A patch of helices that mixes leucine, valine and tyrosine with arginine, lysine and aspartate poses a double problem: a binder has to cover nonpolar surface while accommodating charged groups that are comfortable in water. Here the patch belonged to a HigB family toxin of a type II toxin-antitoxin system from Terriglobia, and the binder was a nanobody.

Target sequence: MNLISRRGLTQAAKAQRVDSATVAELDLWYKTTRAAWTNLLDVRQNFGSADQVGHLLVFNIRHNRYRLIAFVAYPKQTLYVKALLTHKEYERKEWMKWA

Starting nanobody: EVQLVESGGGVVQPGRSLRLSCAASGFFFDFSIFHWVRQAPGKGLEWIGNILDEGNTNYNPSLKSLVTISRDDSTNTLYLQMNSLRAEDTAIYYCARTYFTDTPRRASRGGFQSWGKGTLVTVSS

All structures were predicted, and all outcomes were computed from their interfaces rather than measured. Numbering runs sequentially along each chain, without an antibody scheme, and residues belong to the binder unless marked as the target's.

The first design combined F28Y and S32Y in CDR1 with E54D in CDR2, and much tighter binding was computed for it. F28 had rested against target R6, L9 and Y30. Tyrosine kept the latter two and a backbone hydrogen bond to target D27, reached target L3, and hydrogen-bonded to the backbone of target R6. Where S32 had no lasting contact, Y32 lay against target D27 and hydrogen-bonded to it. E54 had grazed target K14, whereas D54 had no steady partner.

Elsewhere, Y99 gained contact with target S20 but lost its hydrogen bond to target D27, T101 lost its bond to target S20, and F31 left target A13. The new tyrosines, each pairing a ring with a hydroxyl, plausibly outweighed these losses, although no replacement was isolated. This design became the current lead.

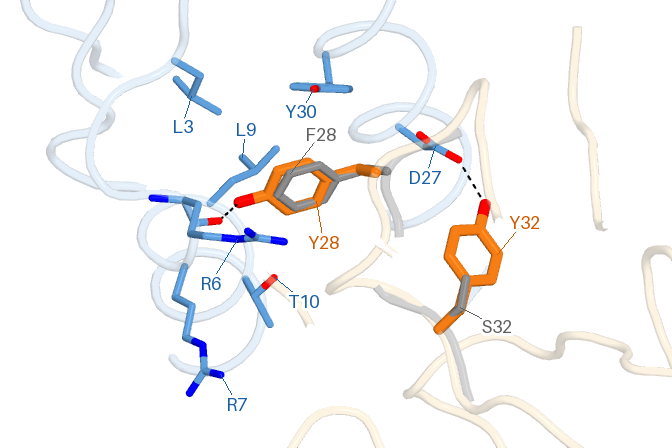
F28Y and S32Y near target L3, R6, L9, D27 and Y30, with old side chains gray, new ones orange and target residues blue. Each close-up shows one of several predicted models, with close polar atoms joined by dashes; the text counts only contacts that most of the models share.

Once Q113P was introduced into CDR3, the nanobody became a weaker predicted binder. Neither residue had a steady contact with the target, so contacts did not explain the loss; proline may have constrained the loop's backbone. Q113 stayed.

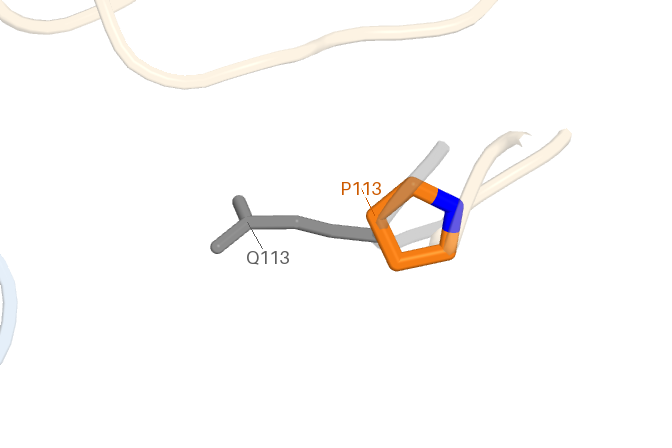
Q113P, with no target residue near enough to draw.

Binding was evaluated for Y28T, D53N and G111L together, which hurt it badly in the prediction. Threonine removed the ring that had met target L3, L9 and Y30, asparagine removed the charge paired with target K14, and G111 in CDR3 had no steady contact to lose. The complex could not be modelled reliably, and this design alone could not apportion the blame. It was dropped.

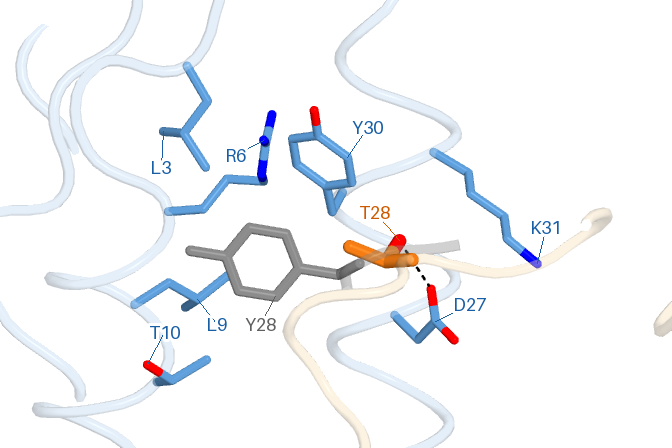
Y28T among target L3, R6, L9, D27 and Y30.

With F27W, Y28I and Y32R in CDR1, predicted binding was likely far worse than that of the current lead, which was retained. No dependable binding geometry emerged. F27 had only brushed target D27 and Y30, so losing both well-connected tyrosines was a plausible cause, though the bulkier tryptophan could have contributed.

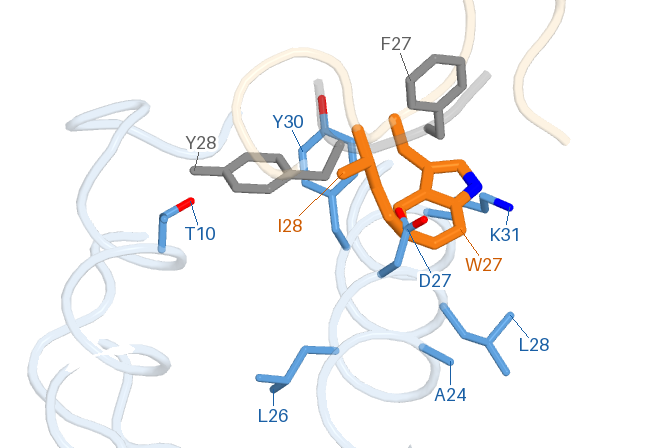
Y28I and F27W laid onto the earlier design's pose, near target L26, D27, Y30 and K31.

For D53N alone, the prediction was that binding went up. In CDR2, D53 had formed a salt bridge with target K14, while the neutral amide merely skimmed target R7, T10 and K14. The contacts did not explain the gain, but a salt bridge may fail to repay the cost of stripping water from its charges. D53N joined the three earlier replacements in the current lead.

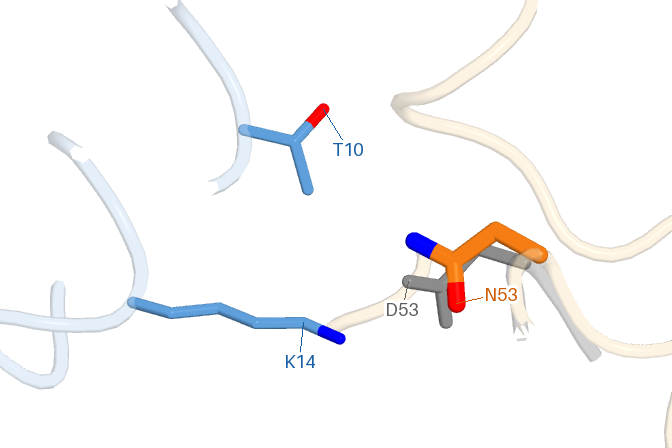
D53N beside target T10 and K14.

Essentially unaltered binding was computed for P104I. Neither proline nor isoleucine engaged the target steadily from this CDR3 position, so the new side chain apparently had nothing to cover. It was not kept.

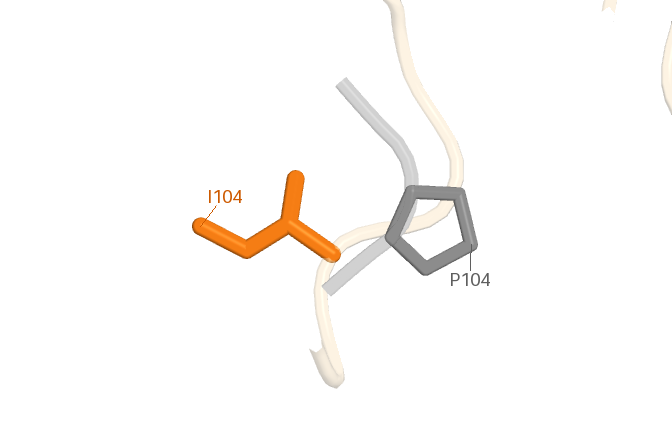
P104I, with no target residue within drawing range.

Once D30Q, R97K and Y99Q were introduced, the nanobody became a much weaker binder in the model. In CDR1, Q30 traded a hydrogen bond to target T10 for glancing contacts, and in CDR3, K97 lost a faint touch on target D27. Y99 had covered target S20, V23 and A24; glutamine hydrogen-bonded to the backbone of target S20 but gave up target A24. Framework D73 also left target R6. Several small losses may have added up, and the design was set aside.

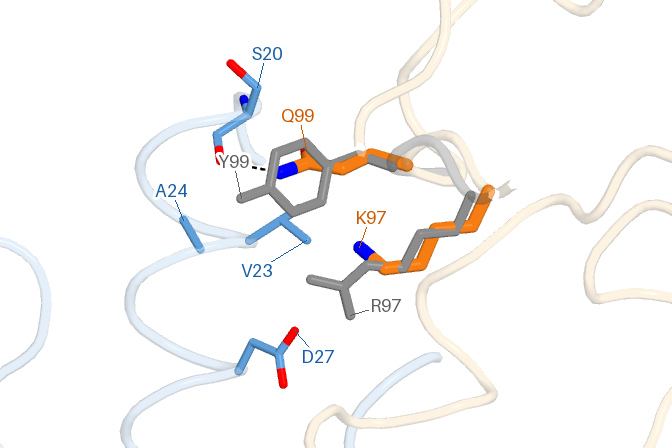
Y99Q and R97K with target S20, V23, A24 and D27.

Evaluation of F31Y showed that it severely hurt predicted binding. In CDR1, F31 had nestled among target L9, T10, V23, L26 and D27, whereas the variant could not be placed with confidence. The only addition was a hydroxyl, suggesting that this largely nonpolar pocket lacked either room or a hydrogen-bond partner for it. F31 stayed.

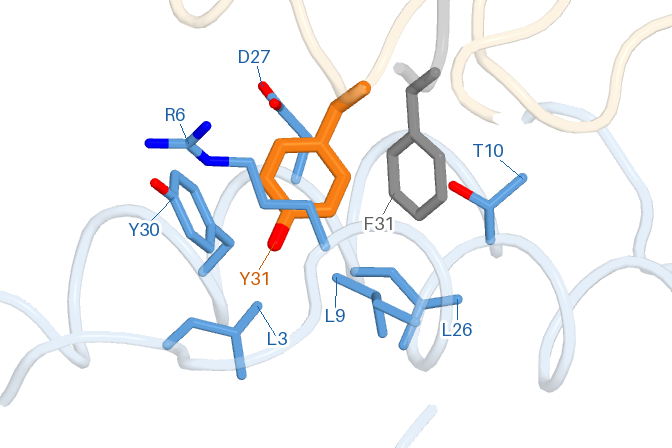
F31Y among target L9, T10, L26, D27 and Y30.

With D102E in CDR3, predicted binding was likely about equal to that of the current lead. Both acids just grazed target S20, so the extra methylene found nothing new, and D102 was retained.

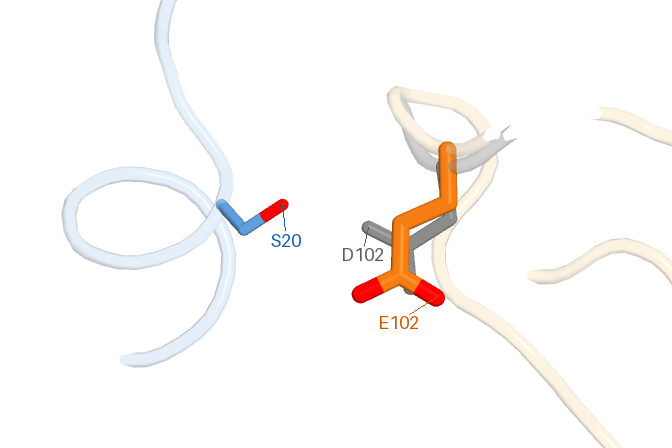
D102E beside target S20.

The call for F27S, F31T and Y99M was that predicted binding fell sharply. Three aromatic rings disappeared at once, and no credible complex remained. Threonine was probably too small for the space F31 had filled, but its share could not be separated. None of these replacements was kept.

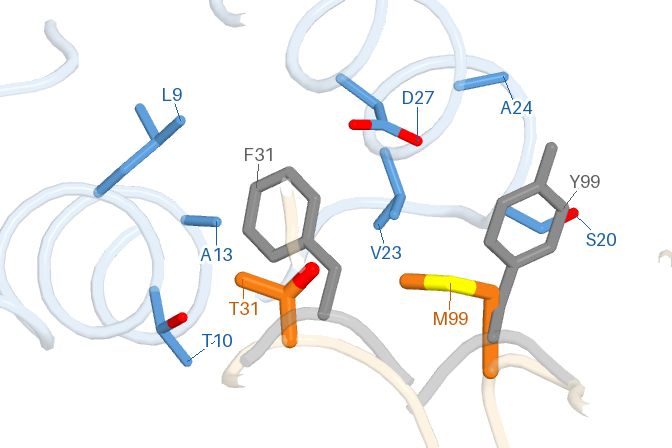
F31T and Y99M laid onto the earlier design's pose, near target L9, T10, S20, V23 and A24.

Much weaker binding was computed for Y32S with T103N and P104V, leaving the current lead in place. Returning to serine removed both the hydrogen bond and the packing against target D27, and D73 lost target R6. The two CDR3 positions had no steady contacts before or after, which pointed to the lost reach of Y32 without proving it responsible.

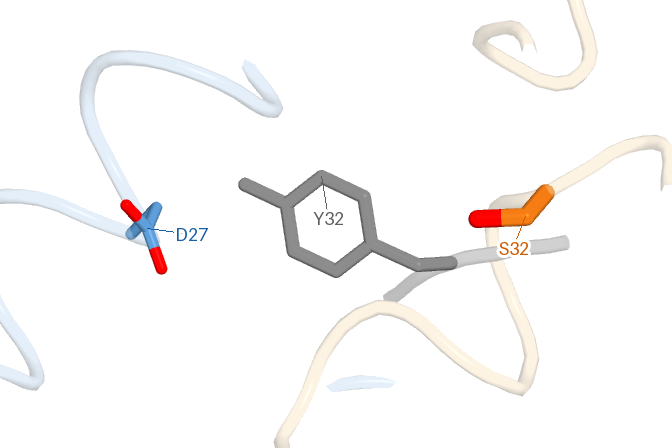
Y32S beside target D27.

Once Y28W, Y99M and T101Y were introduced, the nanobody became a far weaker predicted binder. In the current lead, Y28 hydrogen-bonded to the backbone of target R6 and L9, while T101 in CDR3 skimmed target V18, D19, S20 and V23. Tryptophan is larger than tyrosine and lacks its hydroxyl, so it may have fitted poorly, but with three replacements and no trustworthy complex this remained a guess. The design was dropped.

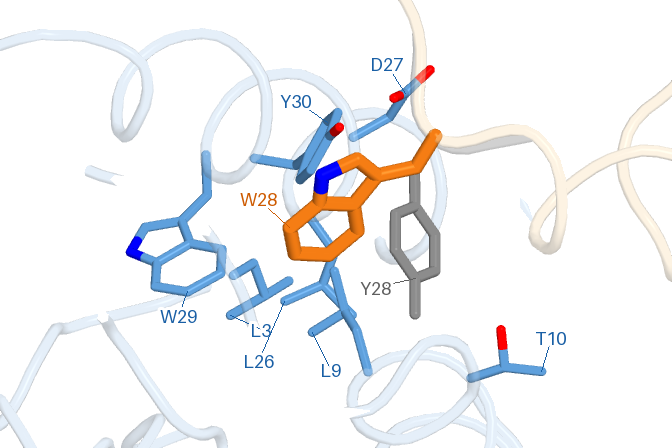
Y28W laid onto the earlier design's pose, among target L3, L9, D27 and Y30.

Binding was evaluated for G111L alone, which neither helped nor hurt appreciably in the prediction and was not adopted. Neither residue held a contact with the target. Since D53N had helped and G111L was tolerated alongside it, Y28T became the probable cause of the earlier loss when all three were combined.

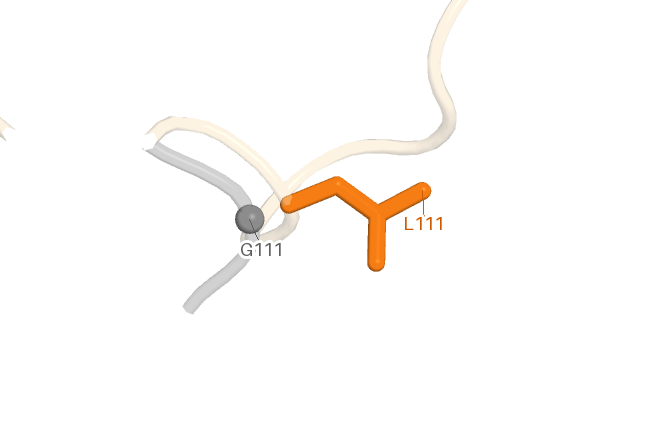
G111L, with no target residue close enough to show.

With Y28M, D30H and Y99M, predicted binding was likely worse than that of the current lead. M28 lay against target R6, L9 and Y30 and kept the backbone hydrogen bond to target D27, but lost the bonds to target R6 and L9. H30 contacted and hydrogen-bonded to target R7 and T10, and M99 covered the same residues as Y99. Meanwhile, packing was lost between Y32 and target D27 and between D73 and target R6. The histidine's new contacts apparently did not compensate, and the design was not kept.

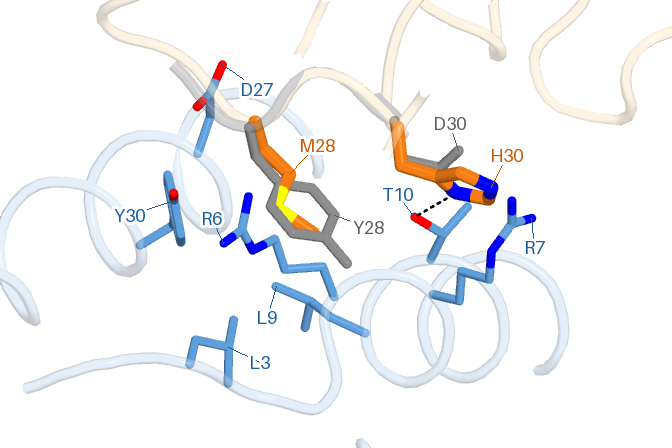
Y28M and D30H with target R6, R7, L9, T10 and Y30.

For G110E in CDR3, predicted binding was roughly flat. Like glycine, glutamate found no steady partner on the target, and its charge presumably remained in water. G110 stayed.

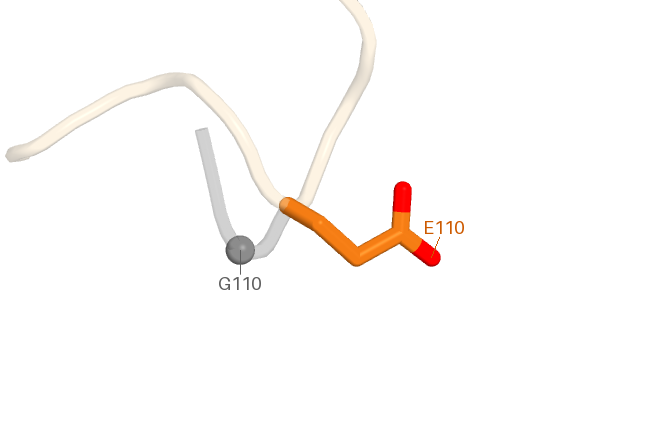
G110E, with no target residue near enough to appear.

Far weaker binding was computed for T101R. Arginine replaced threonine's light contacts with a hydrogen bond to the backbone of target V18, and Y28 gained contact with target L3. These gains did not explain the result; perhaps a long, charged side chain was costly to accommodate beside this target loop. T101 was retained.

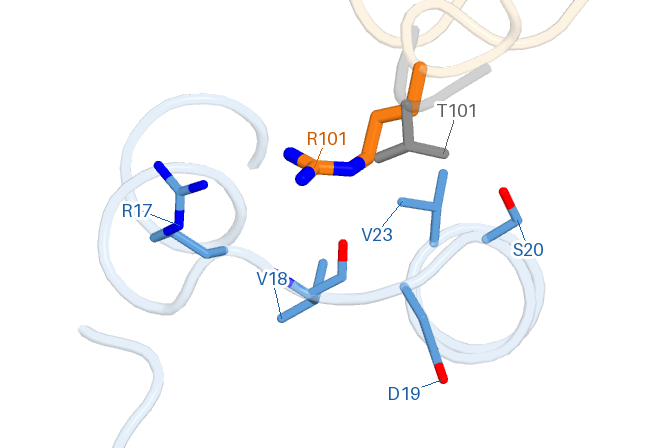
T101R near target R17, V18, D19, S20 and V23.

Once F31S was introduced, the nanobody became a much weaker predicted binder, with no reliable placement on the target. Small, polar serine presumably could not replace a ring against target L9, V23 and L26. Together with F31Y, this suggested a pocket sensitive to both size and polarity, and F31 again stayed.

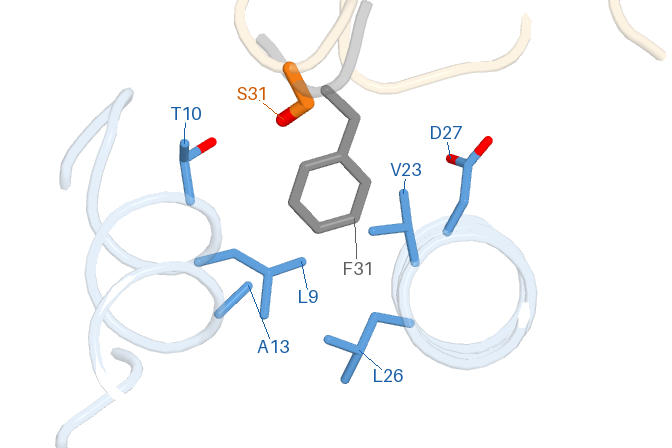
F31S laid onto the earlier design's pose, among target L9, T10, V23, L26 and D27.

Evaluation of F31R, F100I and T101R showed that together they greatly hurt predicted binding. No convincing complex was obtained. Arginine brought charge to the pocket-filling position, isoleucine removed the CDR3 ring that had lain against target K14 and V23, and T101R had already been harmful alone. The effect of F100I therefore remained unknown, and the design was discarded.

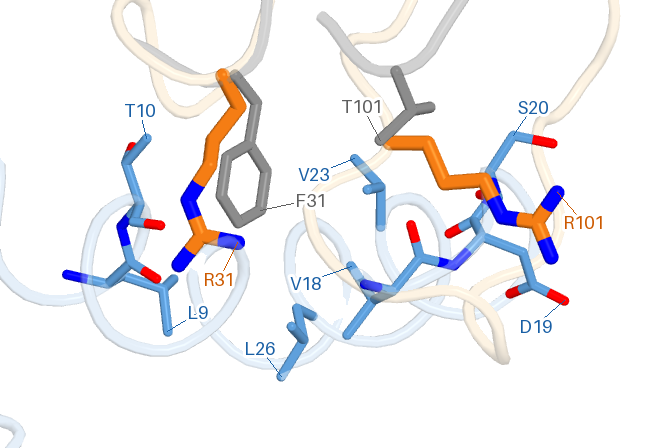
F31R and T101R laid onto the earlier design's pose, near target L9, V18, D19, V23 and L26.

The best design overall carried F28Y, S32Y, D53N and E54D. It was predicted to bind far better than the starting nanobody, with moderate confidence in its modelled interface.

Final sequence: EVQLVESGGGVVQPGRSLRLSCAASGFYFDFYIFHWVRQAPGKGLEWIGNILNDGNTNYNPSLKSLVTISRDDSTNTLYLQMNSLRAEDTAIYYCARTYFTDTPRRASRGGFQSWGKGTLVTVSS

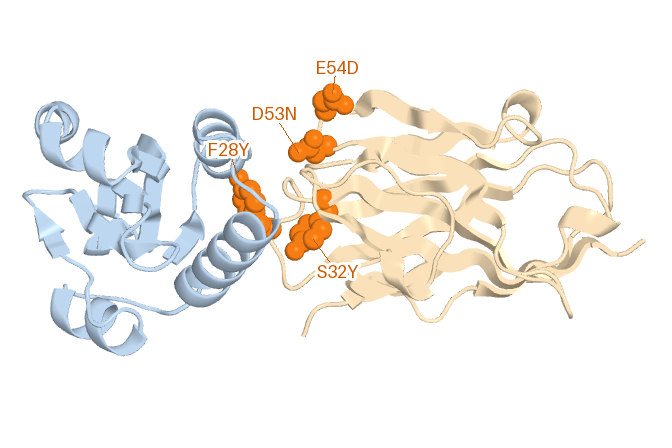
The whole final complex, with the target pale blue, the binder pale orange and side chains that differ from the start as orange spheres.

The predictions favored an aromatic core in CDR1: phenylalanine at 31 against target L9, V23 and L26, tyrosine at 28 to cover target L9 and Y30 while bonding to nearby backbone, and tyrosine at 32 to reach target D27. In CDR3, Y99 and F100 extended the cover around target V23, though neither was tested alone. At the rim, D30 bonded to target T10, D73 rested on target R6, and neutral asparagine was preferred to aspartate at 53.

The single replacements tried at 102, 104, 110 and 111 made little predicted difference. The predictions argued against proline at 113, arginine at 101, combinations that removed Y28 or Y32, and every replacement tried for F31, even the addition of one hydroxyl.